The target, a coiled coil protein from Legionella: MNNASDNQSQEELTHFDERTPQSIIQLDRKLREMKSEVEMKLNDPSSYTGDDKEVYFQKLAKLSEEINEAIKSLEALVKMVDIQDEEFKKDFYESDVMKEFNESVTKSFDKLPE

The starting antibody Fv: VH: QVQLQESGPGLVKPSETLSLTCTVSGFSINFYLWHWVRQAPGKGLEWLGVIALFSYTFYNTPFTSRLTISVDTSKNQFSLKLSSVTAADTAVYYCARSVEEYLDHWGQGTLVTVSS VL: EIVLTQSPDFQSVTPKEKVTITCRASQSVGSDLHWYQQKPDQSPKLLIKHASTLVSGIPSRFSGSGSGTDFTLTINSLEAEDAATYYCQQSNNLPLTFGQGTKLEIK

Modelled complex:
């Protein structure tokens, strides 16, 4: 495991603390797992054997950017919520909205052609 | 690739509610933060508020009692309602996207005139 | 609320000149300051994010510098198409706030 990669992941999680709900932590983890999978495919162009290799890797690069942007947007939300009262935080983090968001991100990844 | 397009009535009577919709294409509305910014004729930019992931809203202080920002994920749209408008609310209204806290994509803007 | 004060409010400039616009924050915003260009009858366009990072597709004659309370937008060789109003915006605190704008005109 690359120690620099671990440090980057830990630094991007510094906006989360022990009060951060598990649903947010799990979504952040899922996004970072998807990021790793997309980056691995981007770094190994020979792994793709289908048609239109250039189009495939263009879509993959766009997805990588979207995942990075989603991670940053999640961190921005957590920062904005931190200034709210505890009742507001509880109501937000216990909603079913987290499930719909995670499914939307996963669908973007599942549509890549082989 | 990302496009934002404001829509809604351009003329609103005083004391009524200004209602605008921003239609987003190119990205799912669930991934980003969505802002409303306005600009009175000949004046500067004024941030109104943002709807973040999970439909949380944060409003500029003067607007907290009058402003509602909401999202409709099934239509990939977010909306603004500003109640009890006066002539001071006449402005071009922009919708915009952010990833962090800078506004990297903007709609074309729509002029809303408050007049009796 | 963080107040951003730009200088100058207005400047009439000759093409190819170097133009400098300043933005001063009422309290530190770190590097969370961004610059926008707005041409007449158009929406704003992001030029620079995080004080000094040039946005993809923006000409390299634009640059930004500063941190804390004092920030500068520089246009190193003004083009006629750069006639616009320029705004700084901070994102260190809510509410997000904009400077009052700096209008550049071509002589």
């Amino acid at each position: 495991m690359n120690n620099a990669s671990d440090n980057q992941s830990q630094e991007e999680l510094t906006h989360f603390d022990e009060r951060t709900p598990q649903s947010i932590i799990q979504l952040d983890r899922k996004l970072r797992e998807m990021k790793s999978e997309v980056e691995m495919k981007l770094n190994d162009p020979s792994s793709y054997t289908g048609d239109d290799k250039e189009v495939y890797f263009q879509k993959l690069a766009k997805l990588s950017e979207e995942i990075n942007e989603a991670i940053k947007s999640l961190e921005a939300l957590v920062k904005m919520v931190d200034i709210q009262d505890e009742e507001f935080k509880k109501d937000f983090y216990e909603s079913d909205v987290m499930k719909e968001f995670n499914e939307s991100v996963t669908k973007s990844f599942d549509k890549l052609p082989e | 690739q990302v496009q934002l397009q404001e829509s809604g009535p351009g003329l609103v009577k005083p004391s009524e509610t200004l209602s605008l919709t921003c239609t987003v294409s190119g990205f799912s509305i669930n991934f980003y933060l969505w802002h409303w910014v306005r600009q009175a004729p000949g004046k500067g930019l004024e941030w109104l508020g943002v709807i973040a992931l999970f439909s949380y809203t944060f409003y500029n202080t003067p607007f907290t009692s009058r402003l509602t920002i909401s999202v409709d994920t099934s239509k990939n749209q977010f909306s603004l309602k500003l109640s009890s408008v006066t002539a001071a609310d006449t402005a071009v209204y922009y919708c915009a996207r952010s990833v962090e806290e800078y506004l990297d994509h903007w709609g074309q803007g729509t002029l809303v005139t408050v007049s009796s | 609320e963080i107040v951003l004060t730009q200088s100058p409010d207005f400047q009439s400039v000759t093409p190819k000149e170097k133009v400098t616009i300043t933005c001063r924050a009422s309290q530190s915003v770190g590097s969370d300051l961004h610059w926008y260009q707005q041409k007449p009858d158009q929406s704003p366009k992001l030029l620079i994010k995080h004080a000094s990072t040039l946005v993809s597709g923006i000409p390299s004659r634009f640059s930004g510098s500063g941190s804390g309370t004092d920030f500068t937008l520089t246009i190193n060789s003004l083009e006629a198409e750069d006639a616009a109003t320029y705004y700084c915006q901070q994102s260190n605190n809510l509410p997000l706030t904009f400077g009052q704008g700096t209008k550049l005109e071509i002589k």

The site is mostly helical. A hydrophobic patch around L77, M80, F88 and F101 lies beside a charged stretch containing E66, E69 and K72. Binder residues carry H: for the heavy chain or L: for the light chain, target residues have no prefix, and numbering is sequential along each chain. All structures and outcomes here are computed predictions rather than laboratory measurements.

Problem: H:Y56, in CDR-H2, rests against L77, F88 and F92 and hydrogen bonds to the F92 backbone. What does H:Y56N do?

Solution: The design ranks worse and is set aside. It cannot be placed reliably on the target, perhaps because small, polar asparagine suits this greasy patch poorly.

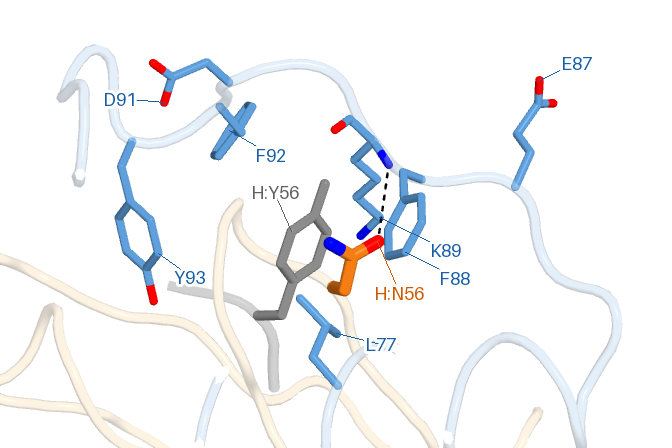
H:Y56N near L77, F88 and F92, with the old side chain gray, the new one orange and target residues blue. Only one of the repeated predictions is pictured each time, with dashes for its possible hydrogen bonds; some don't hold up in repeat predictions, and the text doesn't count them.

Problem: H:V99, in CDR-H3, touches E69 and K72, while L:N92 grazes K79. What if H:V99Y and L:N92S accompany H:Y56F at the hydrophobic patch?

Solution: This is expected to be a weaker binder than the start, which stays. Its pose is uncertain, and the lost hydroxyl at H:56 cannot be separated from the other changes.

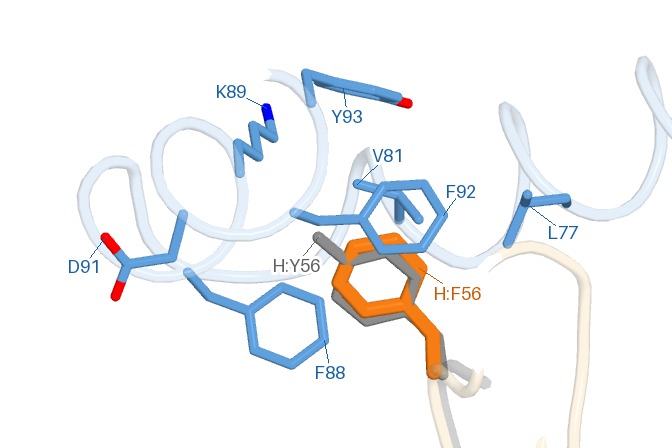
H:Y56F laid onto the earlier pose, beside L77, F88 and F92.

Problem: H:L33, in CDR-H1, lies against S73, A76 and M80. How does H:L33V fare?

Solution: It is predicted to diminish binding, so leucine remains. No dependable pose emerges; valine is also hydrophobic, but may be too short to fill the space.

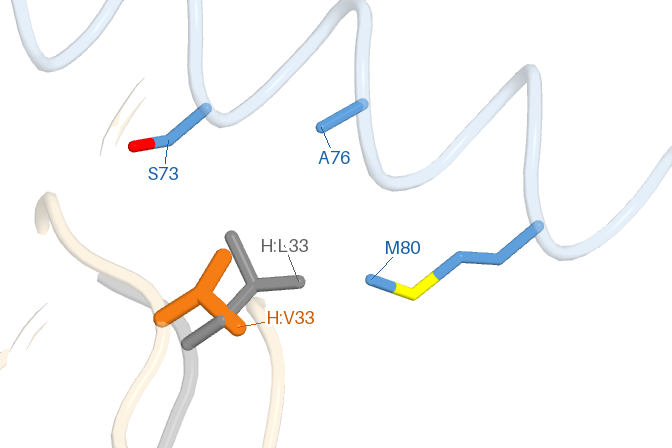
H:L33V with S73, A76 and M80.

Problem: H:F31 contacts F101, S104 and V105, and its backbone hydrogen bonds to S73. H:R97 forms a salt bridge with E69. What follows from H:F31L and H:R97K, plus H:L33D beside M80?

Solution: The design ranks far worse than the start and is dropped. Its placement is unclear. Burying aspartate against methionine is a plausible cost, though any of the changes could contribute.

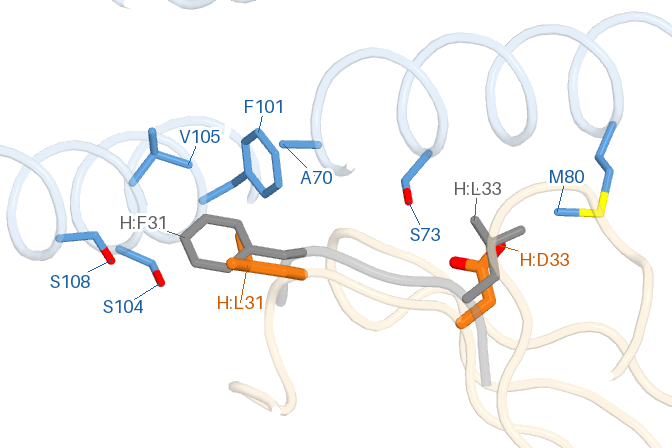
H:F31L and H:L33D among S73, M80, F101 and V105.

Problem: H:S28, in CDR-H1, only brushes S104. What about H:S28E?

Solution: The change is computed to be favorable, giving a new best design so far. Glutamate merely grazes S108, so the contacts do not explain the gain.

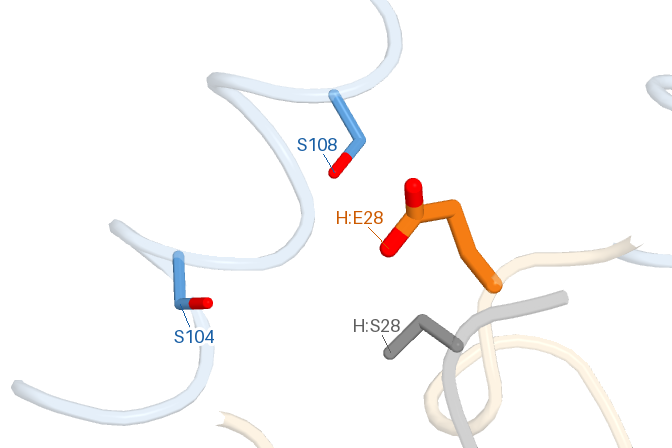
H:S28E near S104 and S108.

Problem: H:E28 now skims S108, and H:V99 touches E69 and K72 while its backbone hydrogen bonds to S73. What do H:E28N and H:V99P do together?

Solution: They are predicted to diminish binding, and neither is kept. With no trustworthy pose, one guess is that proline's rigid backbone distorts CDR-H3.

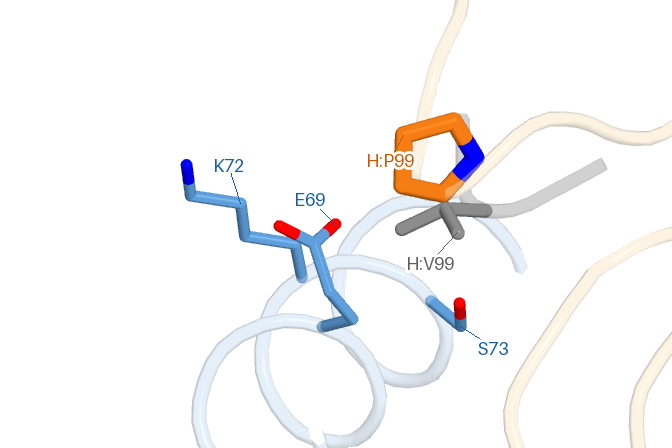
H:V99P beside E69, K72 and S73.

Problem: The H:F31 ring currently meets A70, V105 and S108, and H:L53, in CDR-H2, meets S73 and L74. How do H:F31W and H:L53P fare?

Solution: This design ranks better, and both changes carry forward. Tryptophan keeps the backbone bond to S73, also reaches F101 and F109, and hydrogen bonds to S104 and S108. Proline only brushes S73 and L77. The larger ring may fill the space more fully, but its effect is not isolated.

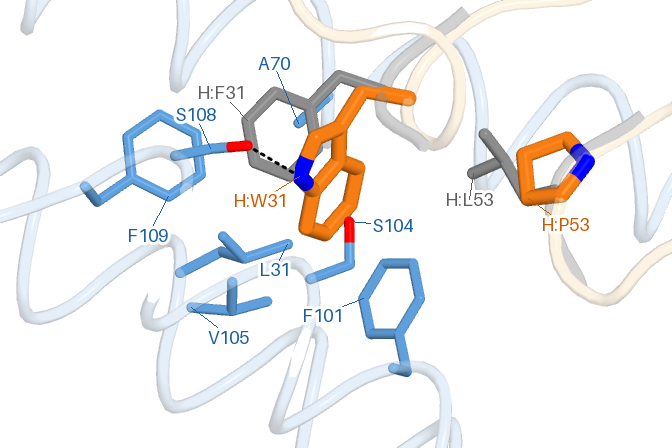
H:F31W and H:L53P, with A70, F101, S104, S108 and F109.

Problem: H:F58, in CDR-H2, covers L77, M80, Q84 and F88. What happens with H:F58P?

Solution: A much weaker binder is expected, so phenylalanine stays. The variant has no reliable placement. Proline probably sacrifices broad hydrophobic contact and may disturb the backbone too.

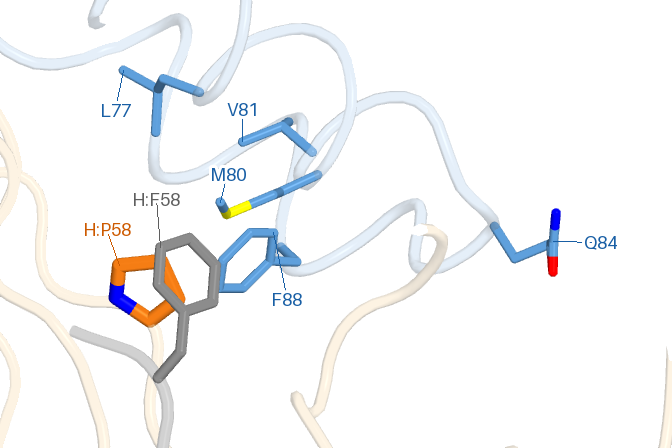
H:F58P facing L77, M80, Q84 and F88.

Problem: In CDR-H3, H:V99 leans on E69 and K72, and H:E101 forms a salt bridge with K79. What comes of H:V99S with H:E101L?

Solution: The pair is predicted to boost binding and joins the best design so far. Serine hydrogen bonds to E69, leucine settles against A76 and M80, and the L:S91 backbone picks up K79. Some contacts disappear, including H:W31 with F109 and the H:Y32 hydrogen bond to E69. Each new side chain plausibly matches its surroundings, one polar and one greasy.

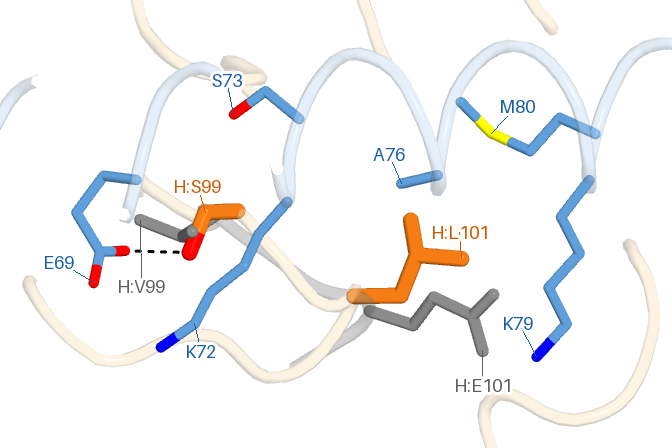
H:V99S and H:E101L along E69, A76, K79 and M80.

Problem: H:W31 now touches E66, A70, S104 and S108, while H:S99 bonds to E69. What about H:W31Y with H:S99K?

Solution: The combination is computed to be strongly unfavorable and is discarded. Its pose is unresolved. Although lysine complements the charge of E69, it may be too long here, and tyrosine could share the blame.

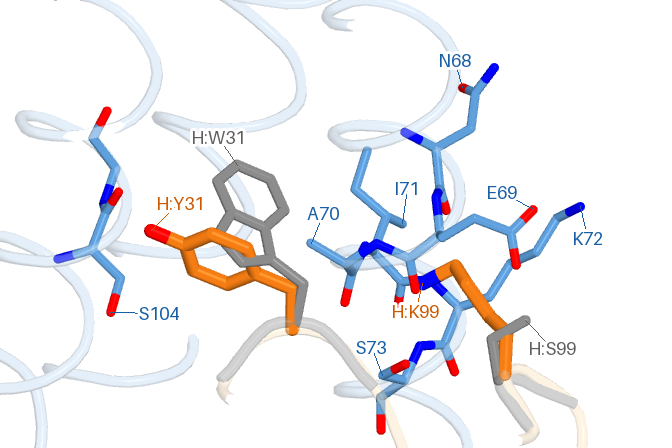
H:W31Y and H:S99K overlaid on the earlier pose, near E69, A70 and S104.

Problem: What does H:S99D alone do at that hydrogen bond to E69?

Solution: It ranks far worse, and serine is retained. No convincing complex forms in the prediction, likely because aspartate puts a negative charge beside another.

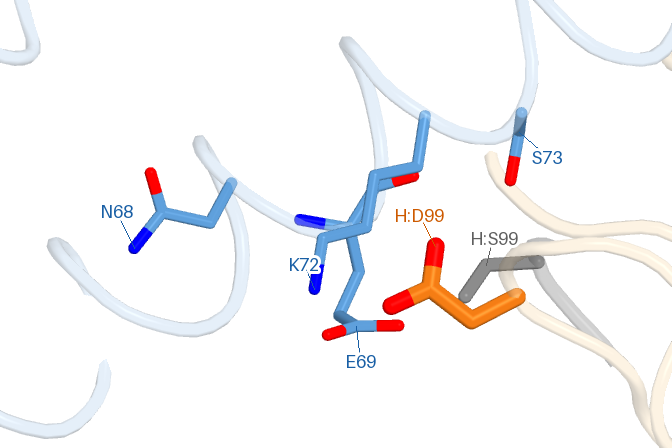
H:S99D laid onto the earlier pose, beside E69 and K72.

Problem: H:W31 hydrogen bonds to S108. H:F54 contacts L74, V97, E100 and F101, and H:Y56 contacts L77, F88, F92 and S95. How do H:W31F, H:F54G and H:Y56T fare together?

Solution: The result is expected to be a stronger binder and becomes the best design so far. H:F31 meets E66, A70, S104, V105 and S108, glycine hardly reaches the target, and threonine rests on L77. Elsewhere, H:Y32 and the H:E28 backbone gain hydrogen bonds to E66, and H:N30 meets S104. Smaller side chains may let CDR-H1 seat more closely, and threonine, unlike the earlier asparagine, offers L77 a methyl group. No single change can take the credit.

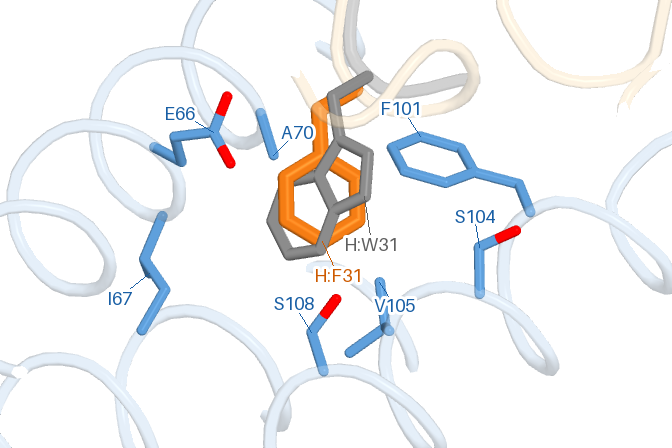
H:W31F among E66, A70, S104, V105 and S108.

Problem: H:F31 sits between A70 and V105, H:L33 touches S73 and M80, and L:N93, in CDR-L3, grazes I83. What do H:F31V, H:L33Y and L:N93F bring?

Solution: They are predicted to diminish binding sharply and are left behind. The pose is uncertain; losing a ring at H:31 or crowding H:33 could be responsible.

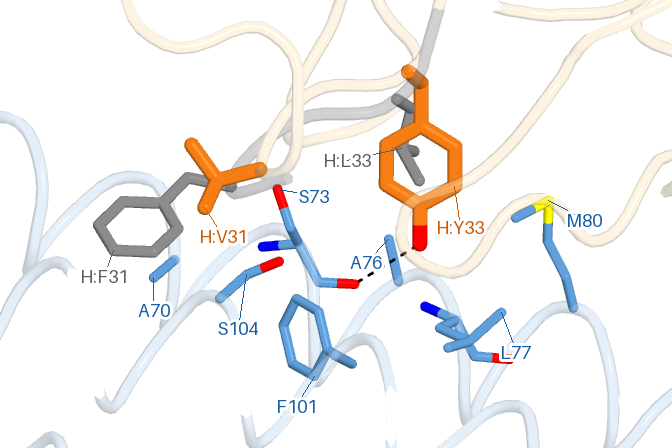
H:F31V and H:L33Y near A70, S73, M80 and F101.

Problem: H:A52 touches L77, H:S99 bonds to E69, and H:F31 still lies against A70 and V105. What is the effect of H:F31I, H:A52T and H:S99Y?

Solution: The design ranks far worse and is not kept. It lacks a credible pose, possibly because the changes remove an aromatic contact while enlarging two small interface residues.

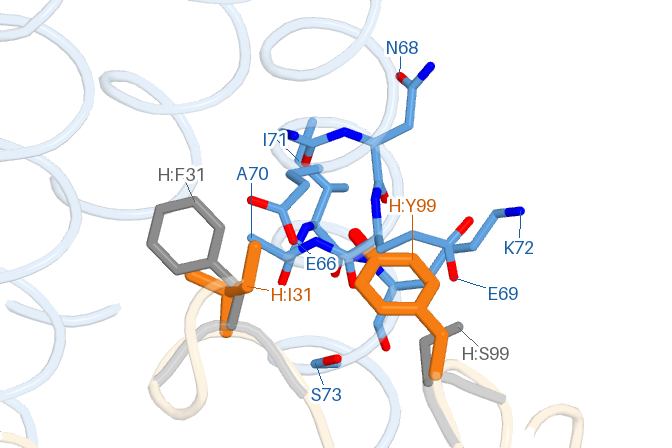
H:F31I and H:S99Y overlaid on the earlier pose, with E66, E69 and A70.

Problem: H:E28 now forms a salt bridge with K111 and a backbone hydrogen bond to E66. What if H:E28D is paired with H:S99P, next to E69?

Solution: A far weaker binder is expected, so neither change survives. The geometry is unsettled, but aspartate may fall short of K111, and proline has no hydroxyl to offer E69.

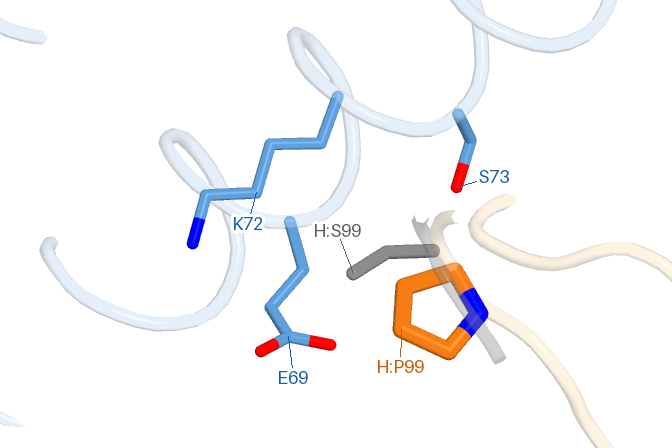
H:S99P beside E69, K72 and S73.

Problem: H:S55 lightly touches the target's E100, as L:N93 does I83. How do H:S55T and L:N93Y fare?

Solution: The pair is computed to be strongly unfavorable and is dropped. Neither new residue holds a consistent target contact. H:T56 gains F92, while H:L33 loses M80. That suggests a shifted fit, though it hardly explains so large a decline.

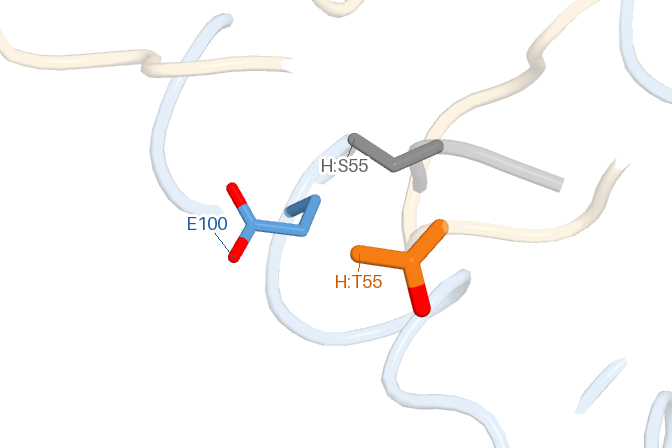
H:S55T beside the target's E100.

The overall best design carries H:S28E, H:L53P, H:F54G, H:Y56T, H:V99S and H:E101L. It ranks far better than the start, and its interface is predicted with confidence.

Its sequence: VH: QVQLQESGPGLVKPSETLSLTCTVSGFEINFYLWHWVRQAPGKGLEWLGVIAPGSTTFYNTPFTSRLTISVDTSKNQFSLKLSSVTAADTAVYYCARSSELYLDHWGQGTLVTVSS VL: EIVLTQSPDFQSVTPKEKVTITCRASQSVGSDLHWYQQKPDQSPKLLIKHASTLVSGIPSRFSGSGSGTDFTLTINSLEAEDAATYYCQQSNNLPLTFGQGTKLEIK

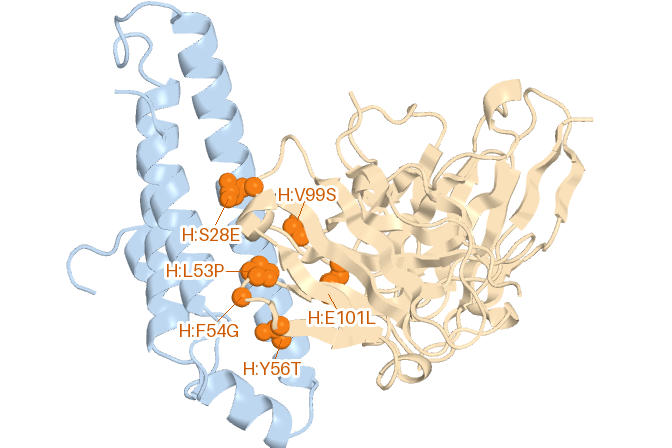
The final complex, with the target pale blue, the binder pale orange and side chains that differ from the start as orange spheres.

So what does this target want? The predictions favor hydrophobic cover over A76, L77 and M80: an aromatic ring at H:58 and leucines at H:33 and H:101, supported by H:V50, H:A52 and L:L94. At H:31, the better designs use phenylalanine or tryptophan against A70 and S108, although the alternatives appear only alongside other changes.

On the polar side, the predictions favor glutamate at H:28 within reach of K111, a small hydrogen bond donor at H:99 for E69, and a fit that keeps H:Y32 on E66 and H:E100 paired with K72. CDR-H2 can be compact, with H:P53, H:G54 and H:T56, each introduced as part of a combination.

The clearest things to avoid, each seen as a lone change, are aspartate at H:99, proline at H:58, valine at H:33 and asparagine at H:56. Combined changes also argue, less firmly, against bulk or proline at H:99, aliphatic residues at H:31 and aromatic rings at L:93.